The target is a bacterial DUF1643 domain-containing protein: MKSHWLYSKTSDNKARFLLGEKGNKTLICIGINPSTAEPDNLDRTLTVVKRFSRDLKYNSWLMLNVYPQRATNPNNLDLEINSEYHFENLKQIETFLKTGKFDIWAAWGTNISKRKYLFSCLKDIVSITKKHSINWHTIGKKSKEGHPHHPLYLDKKLGLDSFDIKEYLQKNIKKS

The starting design is a 75-residue minibinder: MGIFEELPEEVREKIEREFADLGIEETEDELTVIVPYDFEDADSFFIALSDKFDYDVEHFERDGEEYVRVIIRRQ

Predicted complex (target, then binder):
């Protein structure tokens, strides 16, 4: 039994909702969508997430995503939202957030603009987090358009900065 | 054959087309490329790169603009 992994996916493995390692002080990272990683076979992105979590004195990490469809290249995300994927993603996120108080590291990158539904998905996720004890952060400076950067882009010496998620959403709602 | 020629095609072509003027330096064991702090399709670039190569990134500023030094090594 693999008791130390947080892992949830569809049976056909086309979507992943959770991937992380259990502990009592968790850093949650939110990316845009999952790629190939799974328990005992992390990709570079999650290796970076795990390293940041350790260096920032967390003993647990959890990767969540704005949209749960597995795709190595975000250009291959479906043109239209799979509402069943999105509904299940929200359910999995909220179920986990009910278990405690968490720090969230926003890391979805500029690919949030790749599909119009991605911003809508993010808005729903943020609405859930407002009901729970959550502290929002970024690592590093944001893009020219204000998006938090993807983990692969970050200098390993950087740490958490406060992130005004409400202001971020208001700015980007006007552009949608 | 050097690291640059061994890069995935999409990575090499993007460097040649967009970043060549920012700085490229190669030794026997390392390829260093300077890219803007914020560029289009950066996620895809680093994903493709990481498939075959290890790399480190260092953020720095030059003339008031922010850049990233990408230091690429064979796995």
């Amino acid at each position: 039994m693999k008791s130390h992994w947080l892992y949830s996916k569809t049976s056909d493995n086309k979507a992943r909702f959770l991937l992380g390692e259990k502990g009592n002080k968790t850093l949650i990272c939110i990316g845009i969508n999952p790629s190939t990683a799974e328990p005992d076979n992390l990709d570079r992105t999650l290796t970076v997430v795990k390293r940041f979590s350790r260096d920032l004195k967390y003993n647990s990490w959890l990767m969540l995503n704005v949209y749960p469809q597995r795709a190595t290249n975000p250009n291959n995300l479906d043109l239209e939202i799979n509402s069943e994927y999105h509904f299940e993603n929200l359910k999995q996120i909220e179920t986990f957030l009910k278990t405690g108080k968490f720090d969230i590291w926003a890391a979805w990158g500029t690919n949030i603009s790749k599909r119009k539904y991605l911003f809508s998905c993010l808005k729903d996720i943020v609405s859930i987090t407002k009901k729970h004890s959550i502290n929002w952060h970024t690592i590093g400076k944001k893009s020219k358009e204000g998006h938090p950067h993807h983990p692969l882009y970050l200098d390993k010496k950087l740490g958490l900065d406060s992130f005004d998620i409400k202001e971020y959403l208001q700015k980007n709602i006007k552009k949608s | 054959m050097g690291i640059f020629e061994e890069l995935p095609e999409e990575v090499r072509e993007k460097i040649e087309r967009e970043f060549a003027d920012l700085g490229i330096e190669e030794t026997e064991d390392e390829l260093t490329v300077i890219v803007p702090y914020d560029f289009e399709d950066a996620d895809s670039f680093f994903i493709a790169l990481s498939d075959k190569f290890d790399y480190d990134v260092e953020h720095f500023e030059r003339d008031g603009e922010e850049y990233v030094r990408v230091i690429i090594r064979r796995q």

The site consists mostly of target loops, notably K141 to K144 and H149 to D155, along with helical residues such as R44, P74, T110 and N111. The binder meets it with a loop, its second helix and neighboring strands. All structures and effects on binding described here come from computation, and none has been measured. Each mutant is built on the current lead and compared with it, beginning with the starting design.

## Mutant 1

Q: Binder S44, in helix 2, grazes target N73. Binder Y55, in strand 3, lies against target R44 and hydrogen-bonds to the backbone of L152. What do S44N and Y55I do together?

A: The pair is predicted to bind better and becomes the current lead. Binder N44 hydrogen-bonds to target N111, while I55 gives up the tyrosine's contacts and only brushes L152. The longer reach of the amide may help, but neither edit can be credited separately.

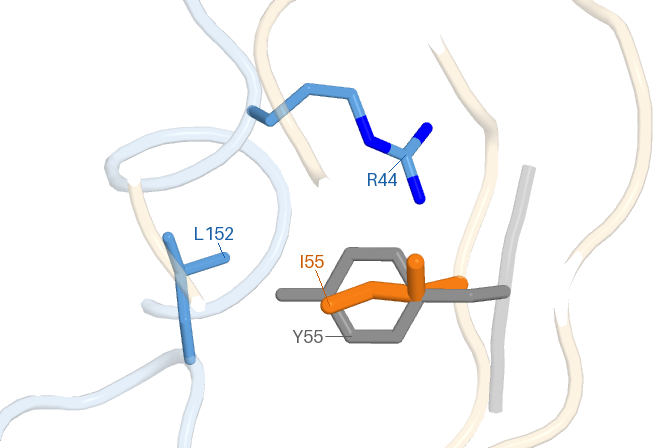
Y55I near target R44 and L152, with the old side chain gray, the new one orange and target residues blue. Dashes in these pictures mark polar contacts in a single prediction; the text goes by what most predictions agree on, which may be fewer bonds.

## Mutant 2

Q: Binder D43, in helix 2, hydrogen-bonds to the side chain and backbone of target T110 and rests against H150. How does D43L fare?

A: It is predicted to bind far worse. Leucine still touches H150, but the bonds to T110 vanish, as does the one from binder N44 to target N111. A hydrocarbon side chain probably leaves this polar patch unsatisfied.

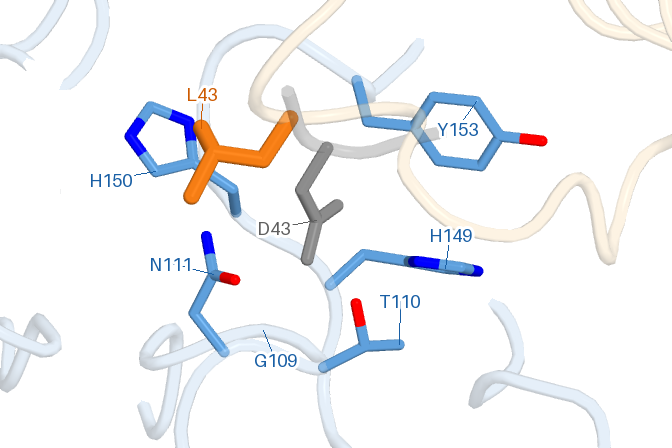
D43L with target T110, N111 and H150.

## Mutant 3

Q: Binder I55 makes only faint contact with target L152. What follows from I55F?

A: This edit is predicted to be beneficial and is carried forward. F55 sits against target L152, and binder F46 now does too. The larger ring likely covers the leucine more fully, forming a small hydrophobic cluster.

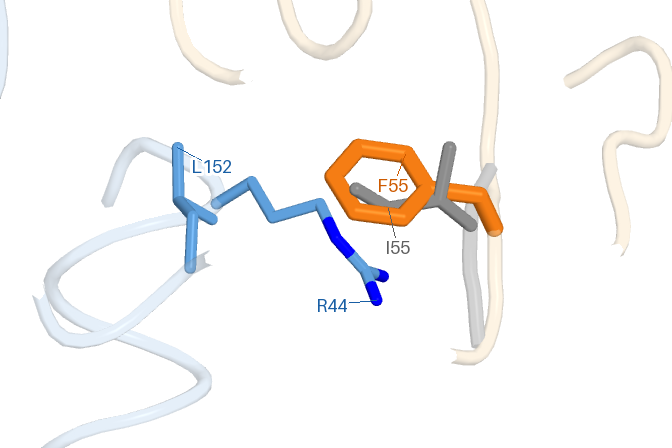
I55F beside target R44 and L152.

## Mutant 4

Q: Binder S50, in helix 2, nestles against target R44 and L152. What is the effect of S50L?

A: The edit is predicted to be strongly deleterious. Leucine touches the same residues, while binder I47 loses contact with target H150. The added bulk may shift the helix, though the contacts do little to explain so large a drop.

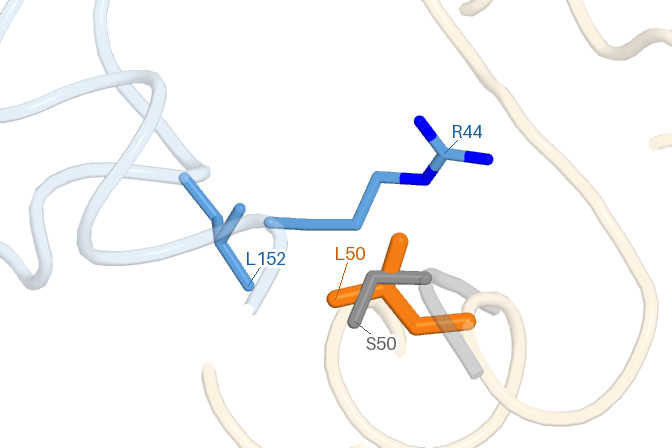
S50L next to target R44 and L152.

## Mutant 5

Q: Binder D38, in the loop, touches target S143 and K144 and hydrogen-bonds to the K144 backbone. Binder E66, in strand 4, forms a salt bridge with target K141. What happens with D38T and E66D?

A: The mutant is predicted to bind much worse. D66 retains the salt bridge, but T38 touches only S143, and hydrogen bonds around binder D43 and N44 rearrange. Losing an acid beside target K144 is a plausible cause, although this pair alone cannot establish it.

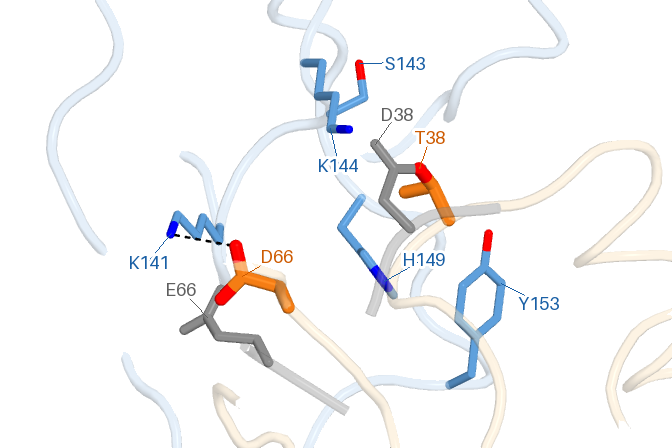
D38T and E66D with target K141, S143 and K144.

## Mutant 6

Q: Binder D43 hydrogen-bonds to the backbone of target T110 and contacts H150. What about D43N?

A: Binding is predicted to be far worse. Asparagine stays against H150 but loses the T110 bond, and binder I47 parts from target P74. Since both leucine and this similarly shaped amide fare poorly, the carboxylate itself seems important, perhaps as a charged hydrogen-bond acceptor.

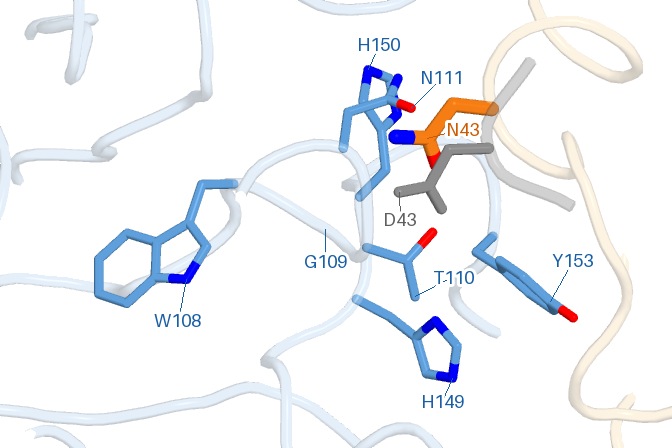
D43N among target T110, N111, H150 and Y153.

## Mutant 7

Q: Binder D38 contacts target S143 and K144, and its backbone bonds to Y153. Binder D54, in strand 3, just reaches target R44. How do D38E and D54P compare with the current lead?

A: Together they are predicted to be neutral, so the lead stands. E38 loses the Y153 bond but keeps the S143 and K144 contacts, including the hydrogen bond. P54 remains marginal. Either acid appears able to serve at position 38.

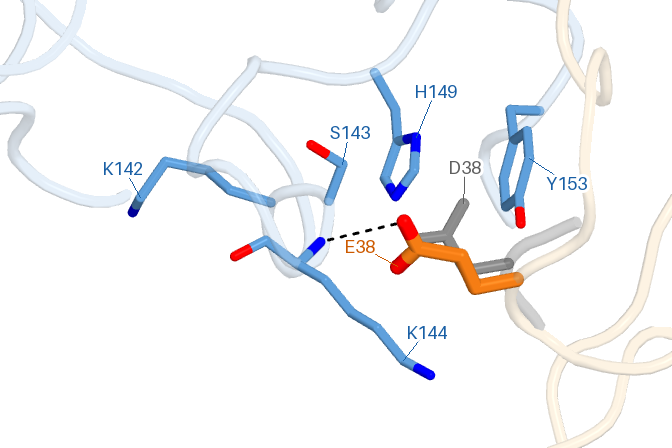
D38E alongside target S143, K144 and Y153.

## Mutant 8

Q: Binder E66 pairs with the positive charge of target K141. What does E66D do alone?

A: Predicted binding is about the same, and the edit is not kept. The shorter acid still forms the salt bridge. This points to D38T as the likely source of the loss in mutant 5.

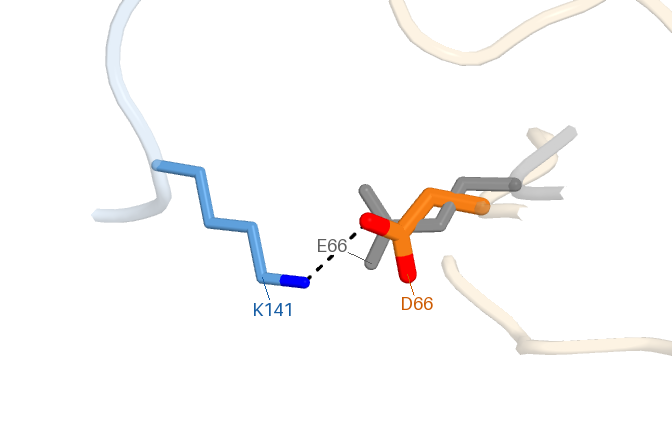
E66D facing target K141.

## Mutant 9

Q: Binder S50 lies against target R44 and L152. How does S50F turn out?

A: It is predicted to bind worse. F50 touches L152 and its backbone hydrogen-bonds to R44, but binder F46 loses its own contact with L152. Both larger residues tried here are unfavorable, suggesting limited room, although size alone does not explain why leucine costs more.

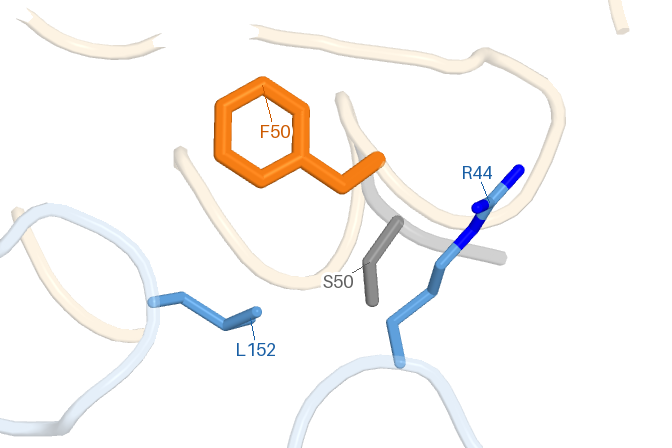
S50F with target R44 and L152.

## Mutant 10

Q: Binder I47, in helix 2, contacts target P74 and H150. Binder E58, in strand 3, skims target D155. What comes of I47Y and E58R?

A: The combination is predicted to be deleterious. Y47 adds contact with target L152 and a hydrogen bond to H150, yet binder D38, D43 and N44 lose bonds to target Y153, T110 and N111, respectively. R58 also brings a positive charge near target K156. Crowding by the ring, repulsion or both could be responsible.

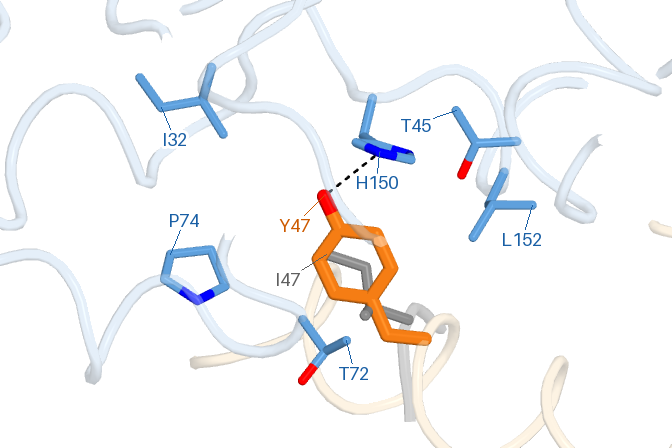
I47Y near target P74, H150 and L152.

## Mutant 11

Q: Binder F46, in helix 2, rests on target L152 and Y153. Binder H59, in strand 3, touches target L154 and hydrogen-bonds with Y153 and D155. What is the result of F46W and H59P?

A: This mutant is predicted to bind far worse. W46 keeps the same partners, whereas P59 merely touches D155, and binder Y37, D38 and A42 lose contacts with Y153. Proline lacks both the imidazole and a backbone NH, which likely explains the missing bonds at position 59. The larger tryptophan may also contribute.

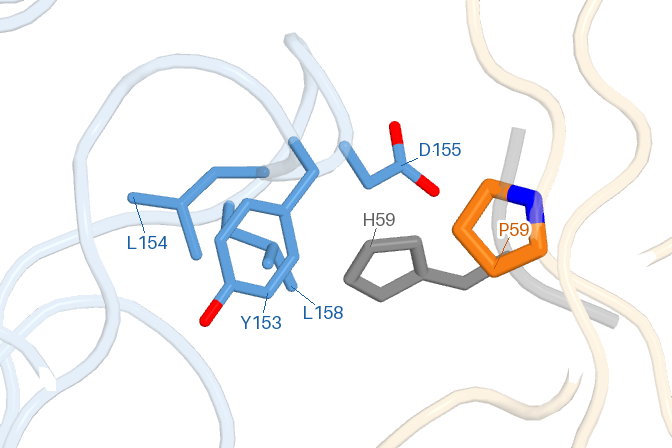
H59P beside target Y153, L154 and D155.

## Mutant 12

Q: Binder E58 has only a glancing contact with target D155. What does E58K do?

A: The charge reversal is predicted to be neutral and is not kept. Lysine is just as peripheral. This casts more suspicion on I47Y in mutant 10, although arginine need not behave like lysine.

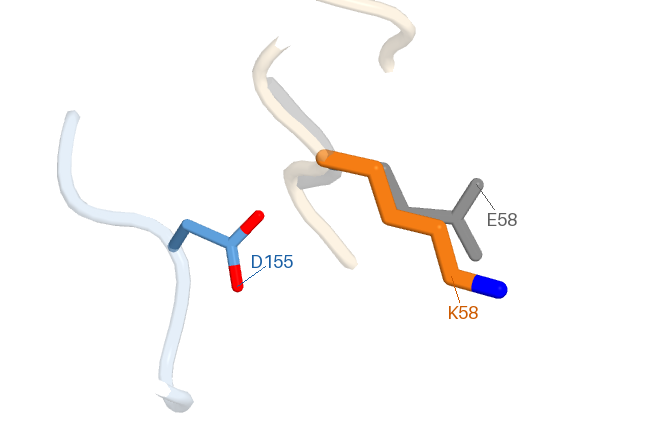
E58K near target D155.

## Mutant 13

Q: Binder A42, in helix 2, touches target Y153. What is the effect of A42I?

A: The mutant is predicted to bind better and becomes the current lead. I42 stays against Y153, and binder D43 gains hydrogen bonds to Y153 and the N111 backbone, while binder Y37 loses its links to target K141 and Y153. Isoleucine probably covers more of the aromatic ring and may help seat the neighboring aspartate.

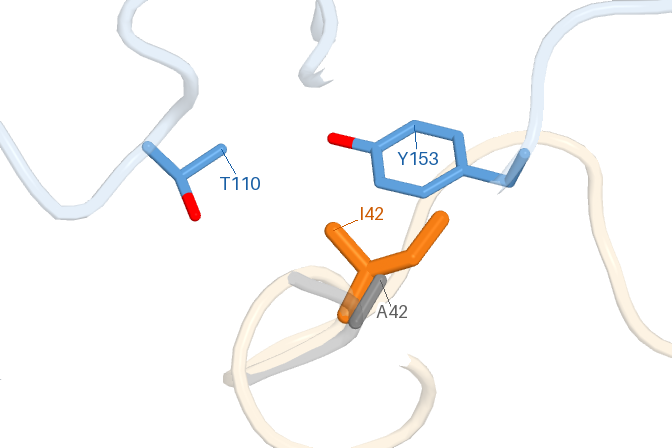
A42I with target T110 and Y153.

## Mutant 14

Q: Binder I42 contacts target Y153, and binder F55 lies against target R44 and L152. What happens when I42A and F55Y restore the starting residues?

A: The pair is predicted to be strongly deleterious. Y55 trades close contact with L152 for a hydrogen bond to its backbone. Binder Y37 regains target K141, but binder D43 loses contacts with target G109, T110 and N111. Undoing A42I presumably explains part of the loss, and the hydroxyl may suit the leucine patch poorly.

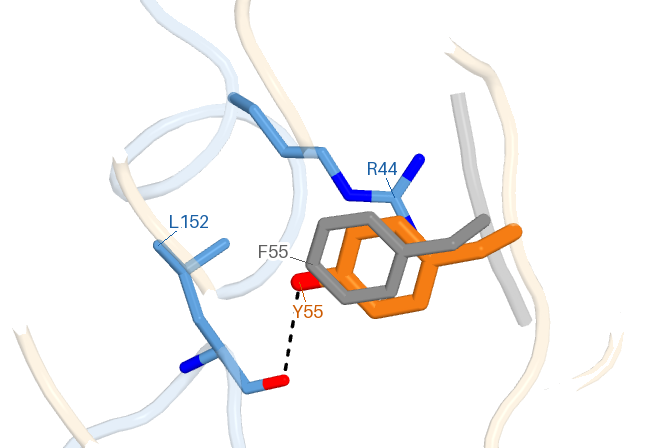
F55Y next to target R44 and L152.

## Mutant 15

Q: In the binder loop, Y37 leans on target H149, and D38 engages target S143 and K144. How do Y37R and D38K fare?

A: They are predicted to bind worse. R37 hydrogen-bonds to H149, but K38 loses K144 and touches only S143. Positive charges likely suit this lysine-rich target loop poorly, though the two effects cannot be separated.

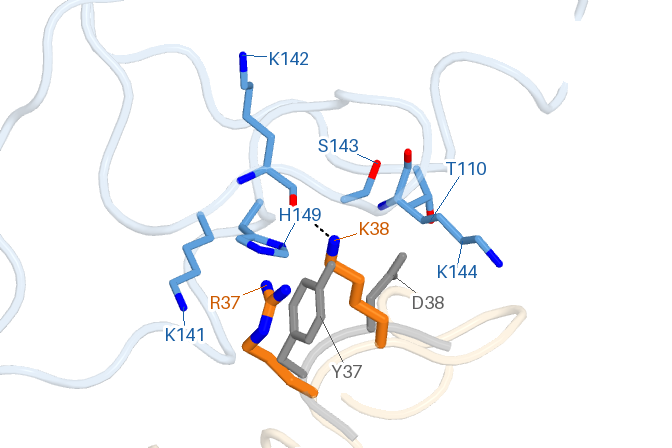
Y37R and D38K with target S143, K144 and H149.

## What this target wants

The best design is mutant 13, which carries A42I, S44N and Y55F and is predicted to bind far better than the start, with a confidently modelled interface: MGIFEELPEEVREKIEREFADLGIEETEDELTVIVPYDFEDIDNFFIALSDKFDFDVEHFERDGEEYVRVIIRRQ

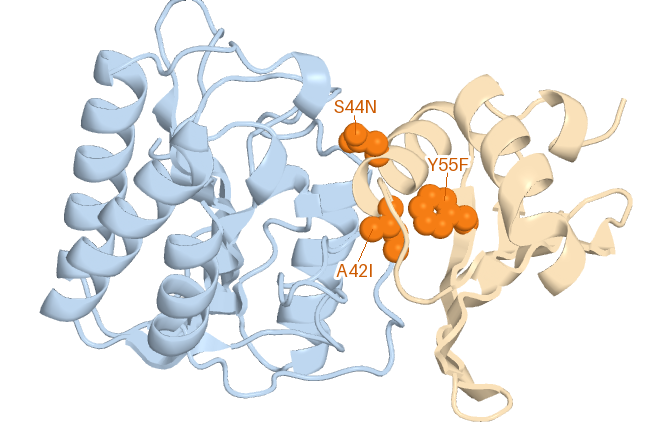
The final complex, with the target pale blue, the binder pale orange and side chains that differ from the start as orange spheres.

The predictions favor hydrophobic cover for target L152 and Y153, supplied by binder I42, F46 and F55. Next to this, they favor aspartate at binder position 43, hydrogen-bonded to target T110, N111 and Y153. Binder N44 also bonds to N111, though its benefit is never isolated.

Around this core, the predictions favor acids facing target lysines, with aspartate or glutamate appearing acceptable at binder positions 38 and 66. Binder position 50 does best as a small serine, and H59 seems worth keeping for its bonds to target Y153 and D155. Peripheral positions 54 and 58 look more tolerant.

The clearest things to avoid are removing the carboxylate at binder position 43 and adding bulk at 50. Paired edits also argue, less firmly, against threonine or lysine at 38, tyrosine at 47 or 55, and proline at 59.